A phenylalanine ring projects from a helix of the target, an HTH LytTR-type domain-containing protein from Bacteroidota. Charged side chains share that helix, and a strand and loop lie alongside. An 82-residue minibinder meets this site with its first and fourth helices. All structures and binding outcomes here are computed rather than measured.

Target: MKKFNIFLPTKKGKFGTDLKHVLYFESLGDSDYMVLNNDEKIELLMDVDELEQMLWYHGFFRITKNYLINLESVQLIFPGNNPKIVLENGKEIFVPQNRRTELFKSLEVVYQMQETLC

Starting binder: HIPYIKILMSIMQPYIKAIKSGDGKGKSSLKAFYNFIKMNRKEYIKELKEQYPHLSDKELKNLAEDTEEMAKIFIEEAEKQQ

Every substitution is in the binder, and each trial is compared with the parent, the best design so far.

Q: Would Y4→F + I5→P + N62→E likely compromise the binder's hold on the target?

A: Yes, a weaker hold is predicted, and the parent stays. In the parent, Y4 touches target L76 and hydrogen-bonds to the target's I77 backbone, I5 rests on target I77 and L107, and N62 meets target F78 and P79. The variant has no reliable pose. Losing a hydroxyl, putting proline in a helix or adding charge beside nonpolar groups could each contribute.

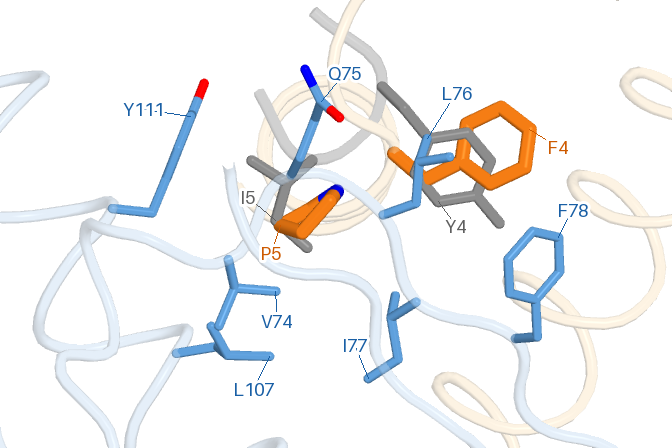
I5→P and Y4→F near target L76, I77 and L107, with old side chains gray, new ones orange and target residues blue. These views use one predicted model apiece and draw its polar contacts as dashes; a bond that most other predictions lack is treated as absent in the text.

Q: What is the expected effect of Y4→M + E65→W on binding?

A: Little change is expected, so neither is kept. Methionine cannot reproduce tyrosine's side-chain hydrogen bond, and tryptophan adds bulk where E65 touches target P79. The variant's placement is uncertain, so contacts cannot explain the tie.

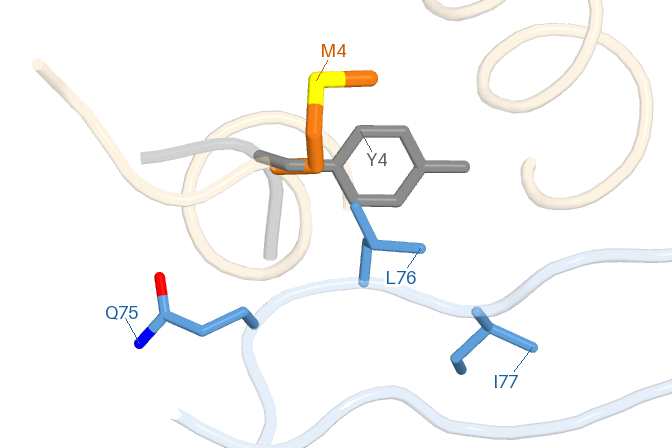
Y4→M beside target Q75, L76 and I77.

Q: Does I7→A + M12→I make the binder stick better?

A: Yes, binding is predicted to improve, and both carry forward. Neither position steadily touches the target, before or after. Elsewhere, binder I5 gains target V74 and Q75, while binder Q13 moves its hydrogen bond from target E115 to the target's E108 backbone. The effect may be indirect, through the seating of helix 1.

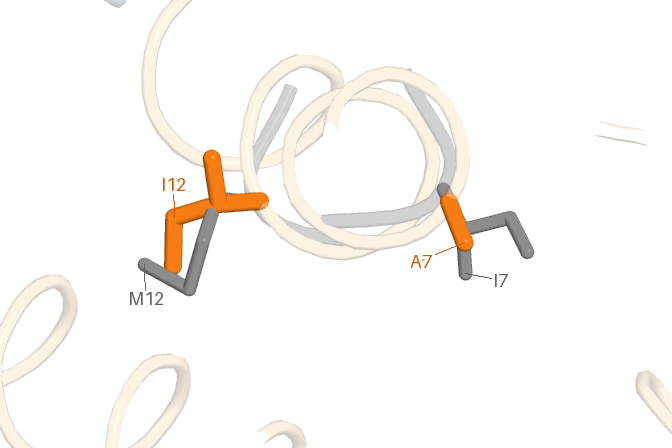
I7→A and M12→I, with no target residue close enough to draw.

Q: Does binding get worse or better with M9→S + E65→K?

A: Much worse, the model suggests, and both are dropped. The parent's M9 lies against target L107, E108 and Y111, a patch that small, polar serine probably cannot fill. Lysine also reverses the binder's charge beside target P79. With no dependable pose, the two effects stay unresolved.

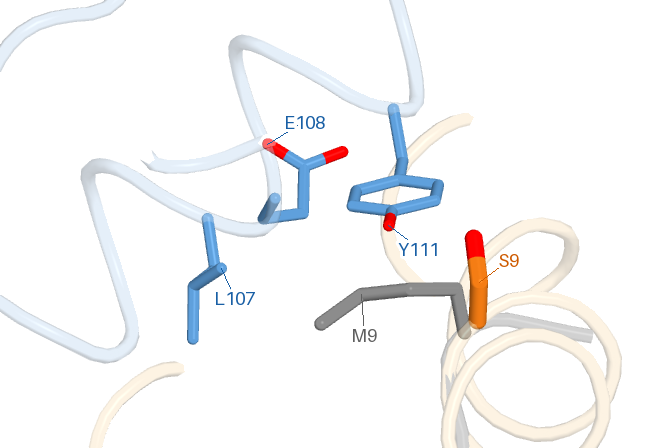
M9→S laid onto the parent's pose, beside target L107, E108 and Y111.

Q: Would K17→R + K20→R + E59→Q give a stronger or a weaker candidate?

A: Stronger, by prediction, and all three join the parent. Binder K17 only grazes target E115, whereas R17 forms a salt bridge with it. R20 keeps lysine's salt bridge to target E108 and hydrogen bond to target Q112. Q59 settles against target L76, which E59 hardly reaches, and binder Q13 gains another hydrogen bond to target E108. Arginine's broad charged tip suits carboxylates, though the credit belongs to the set.

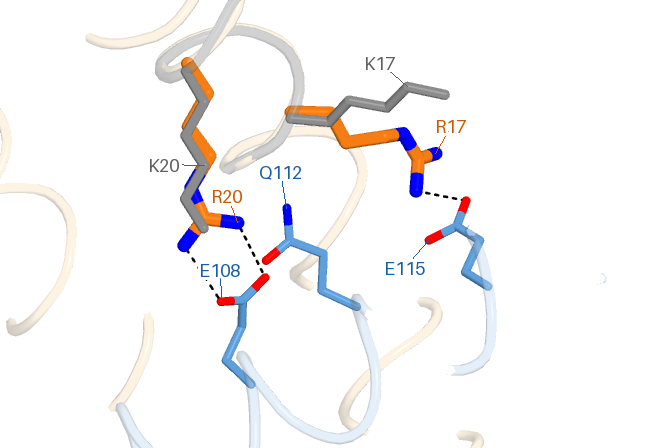
K20→R and K17→R with target E108, Q112 and E115.

Q: Is the binder worse than the parent after N62→D + I73→V?

A: Yes, it is predicted to bind far worse, and the parent stands. On helix 4, N62 touches target P79, and I73 spans target T101, F104 and K105. Aspartate adds a charge and valine shortens a hydrophobic side chain, but no credible pose emerges to show which matters.

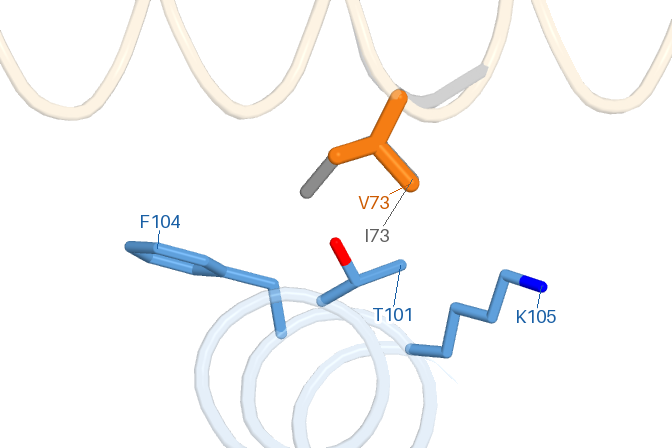
I73→V laid onto the parent's pose, near target T101, F104 and K105.

Q: Would S29→D + N62→D + I73→V likely loosen the binder's hold?

A: Yes, severely in the model, so the set is discarded. Binder S29, on helix 2, has no lasting target contact. Changing it fails to rescue the previous pair, and the pose is again unsettled.

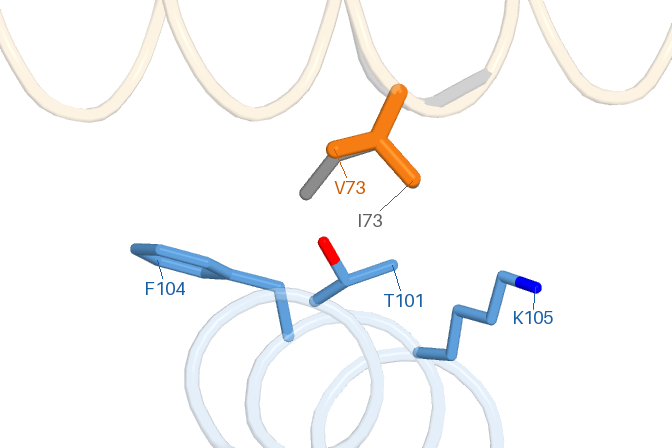
I73→V from this variant, overlaid on the parent's pose by target T101, F104 and K105.

Q: What effect should S29→D + I73→V have on binding?

A: They are expected to enhance it, and both are kept. D29 makes no steady contact, V73 retains only target T101, and a few contacts elsewhere disappear, so the interface does not explain the gain. The previous trial differs only by N62→D, which isolates that substitution as harmful. A negative charge beside target P79 may be poorly solvated, an idea that also fits the earlier N62→E variant.

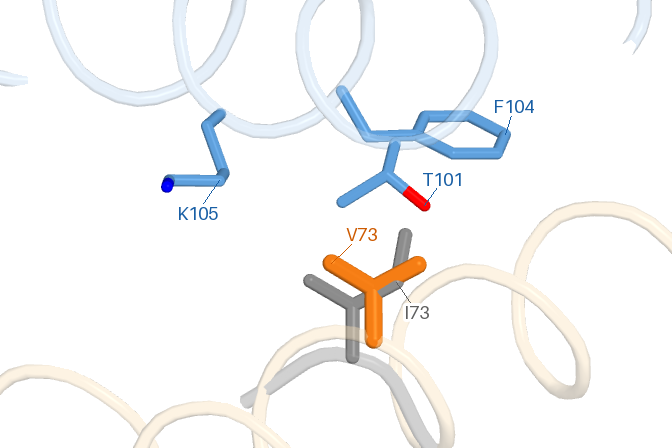
I73→V beside target T101, F104 and K105.

Q: Does K6→R + N62→D help the binder stick?

A: No, predicted binding falls sharply, and neither is retained. Binder R6 keeps lysine's contact with target Y111 and adds a hydrogen bond to target Q114. D62 still touches target P79, while binder Q13 loses a hydrogen bond to target E108. Given the preceding comparison, aspartate is the likelier cause.

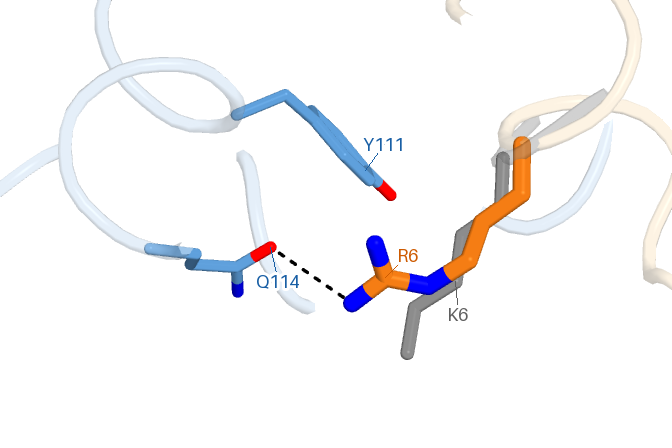
K6→R with target Y111 and Q114.

Q: Is binding worse or better with Y4→L + I16→V + F74→L?

A: Far worse, according to the prediction, leaving the parent in place. All three side chains shrink: Y4 at the target's strand, I16 against target E108, and F74 against target K105 and E108. Lost packing is plausible, but the new pose is too uncertain to confirm it.

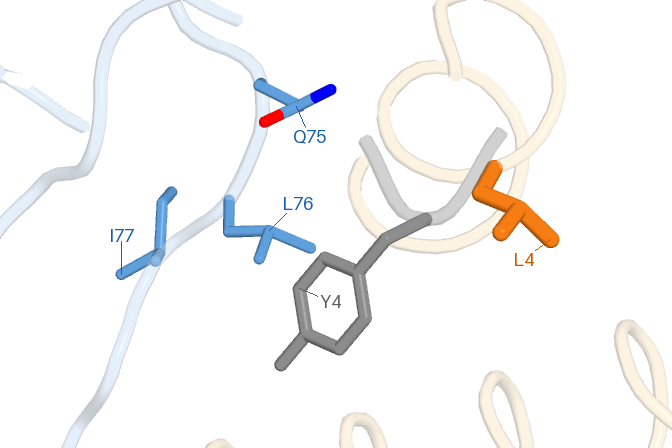
Y4→L near target Q75, L76 and I77.

Q: Would Y4→R + R17→H make a stronger or a weaker candidate?

A: A much weaker one is predicted, and it is set aside. Binder R4 still touches target L76 but loses the hydrogen bond to target I77. H17, shorter and mostly uncharged, gives up the salt bridge to target E115 and merely brushes target Q112. Extra packing by binder I5 and M9 apparently cannot repay these losses.

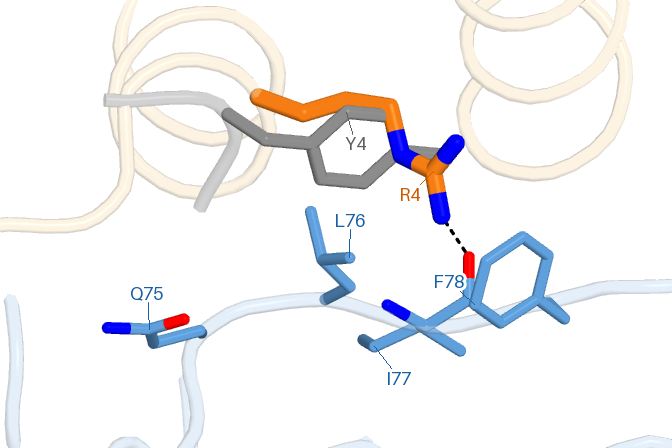
Y4→R beside target Q75, L76, I77 and F78.

Q: Does Q13→I + E65→P + V73→A leave a worse binder than the parent?

A: Yes, far worse in the computation, and none is kept. Isoleucine cannot make Q13's hydrogen bonds to target E108, proline may distort helix 4 beside target P79, and alanine offers less to target T101. Without a trustworthy pose, these remain possibilities.

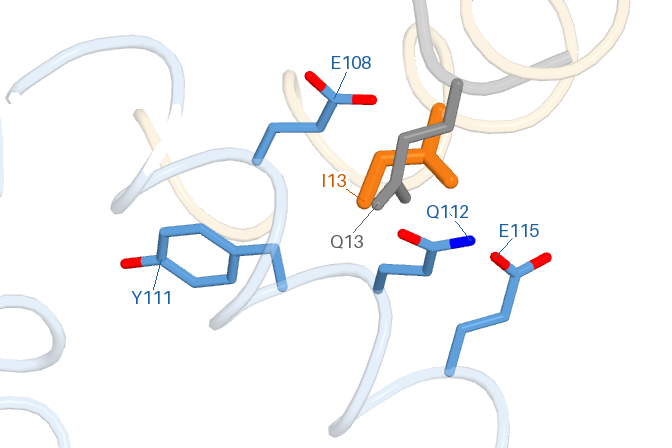
Q13→I near target E108, Y111, Q112 and E115.

Q: Would Y4→L + R20→K likely weaken the hold?

A: Yes, a large loss is predicted, and the parent remains. Binder K20 preserves arginine's bonds to target E108 and Q112. L4 touches target L76 without hydrogen-bonding to target I77, and binder Q13 loses a bond to target E108. Binder I5 and N62 gain hydrogen bonds to the strand's backbone, apparently to little avail. Losing tyrosine may matter, although the Y4→M variant roughly matches its own parent.

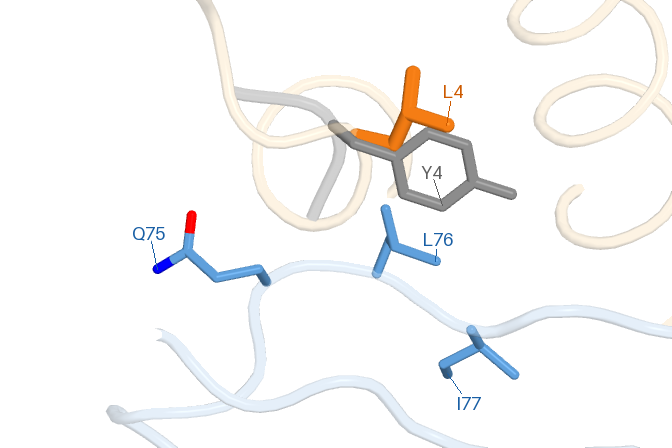
Y4→L facing target Q75, L76 and I77.

Q: What is D66→N + F74→Y expected to do to binding?

A: It should diminish binding greatly, so both are dropped. Binder N66 keeps aspartate's contacts with target I77 and P79 and adds a hydrogen bond to the I77 backbone. Y74, however, only skims target K105 and E108, where phenylalanine sits snugly, and binder E77 loses packing against target K105. The added hydroxyl may fit poorly, or D66's charge may be missed.

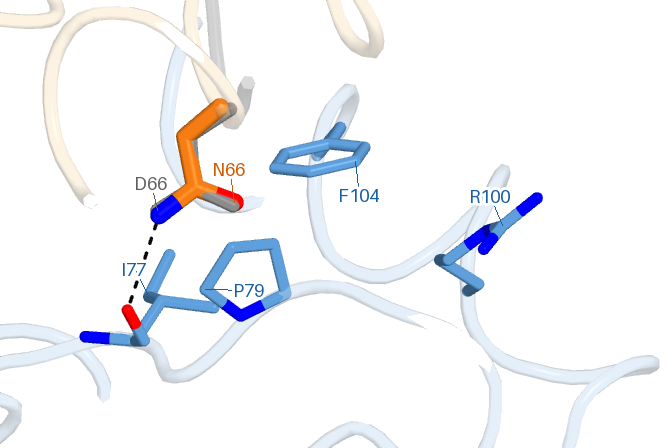
D66→N among target I77, P79, R100 and F104.

Q: Does K6→W + D66→S make the binder stick better?

A: No, modelled binding is much worse, and neither carries forward. Binder W6 contacts target Q114 as well as Y111. S66 trades packing on target I77 and P79 for a hydrogen bond to the I77 backbone, and binder N62 shifts from target P79 to F78. Both neutral replacements for D66 accompany large losses, hinting that its charge helps, though neither is tested alone.

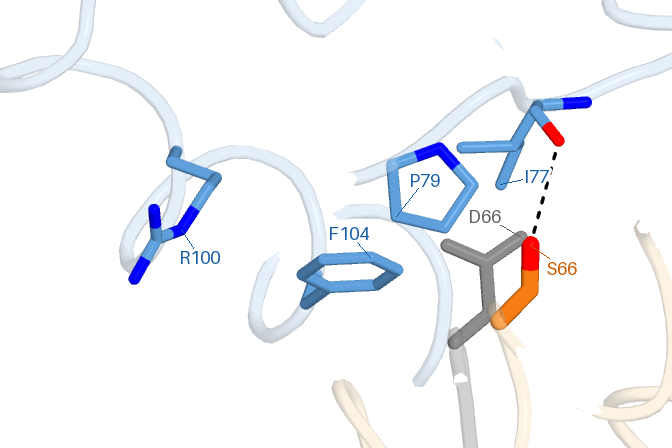
D66→S among target I77, P79, R100 and F104.

Q: Does K6→L + E77→M make binding worse or better?

A: Much worse, most likely, so the parent is unchanged. Binder K6 lies against target Y111, and binder E77 forms a salt bridge with target K105. Both replacements are nonpolar and may suit these spots poorly, but the model finds no convincing placement.

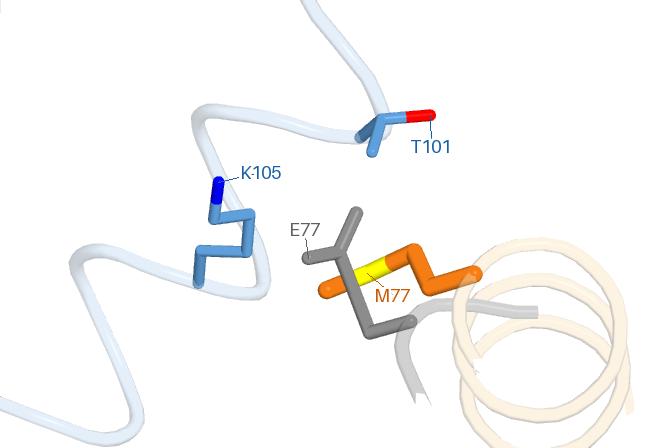
E77→M near target T101 and K105.

Q: Would I16→L + E69→I give a stronger or a weaker candidate?

A: Neither; predicted binding is about equal, and the parent stays. Binder L16 touches target E108 as isoleucine does. I69 replaces the salt bridge to target R100 with packing and keeps target F104. Binder Q13 and R20 each lose a hydrogen bond, so a gain on one helix could be offset on the other.

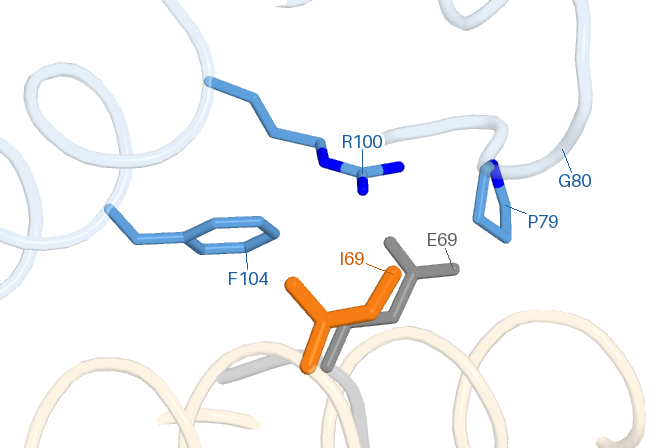
I16→L's companion, E69→I, beside target P79, G80, R100 and F104.

Q: Is the binder worse than the parent after E69→I + E77→T?

A: No, it is predicted to bind better, and both are kept. Binder I69 again lies against target R100 and F104, where a hydrocarbon side chain plausibly suits arginine's stem and the aromatic ring. T77 still touches target K105, with a hydrogen bond replacing the salt bridge. The pair improves despite giving up both ionic links, though neither substitution is isolated.

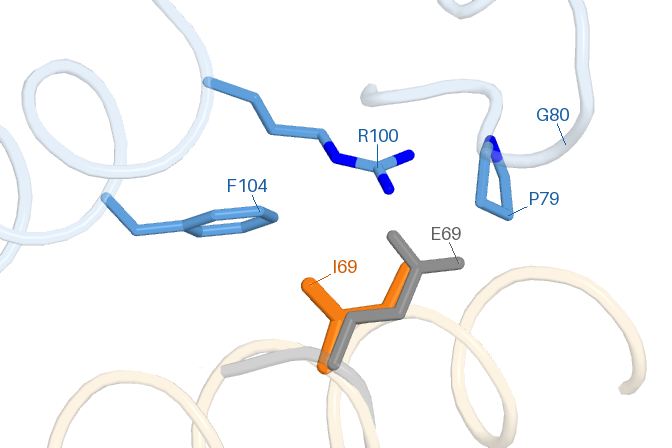
E69→I from this variant with target P79, G80, R100 and F104.

This design is the overall best, predicted to bind far better than the start and with a confidently modelled interface. It carries I7→A + M12→I + K17→R + K20→R + S29→D + E59→Q + E69→I + I73→V + E77→T.

Final binder: HIPYIKALMSIIQPYIRAIRSGDGKGKSDLKAFYNFIKMNRKEYIKELKEQYPHLSDKQLKNLAEDTEIMAKVFIETAEKQQ

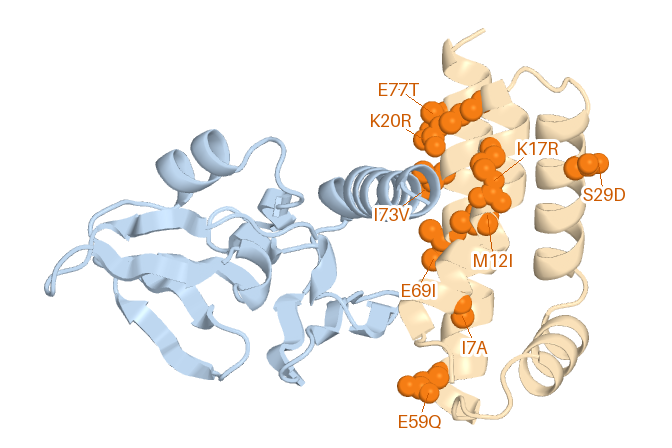
The final complex, with the target pale blue, the binder pale orange and side chains that differ from the start as orange spheres.

For this target, the predictions favor a hydrophobic contact surface edged with polar partners. On binder helix 1, that means Y4 at the target's L76 and I77, I5 and M9 across target I77, L107 and Y111, and arginines at 17 and 20 for target E115, E108 and Q112. On helix 4, they favor neutral N62 and acidic D66 near target P79, I69 and M70 on target F104, V73 and F74 along the same target helix, and polar T77 for target K105.

The clearest thing to avoid is aspartate at binder position 62. Helical prolines, a small polar residue at 9, and replacements for K6, D66 or F74 also appear in variants predicted to bind worse, as do most replacements for Y4, but always alongside other substitutions. An added hydrogen bond is no guarantee of better predicted binding.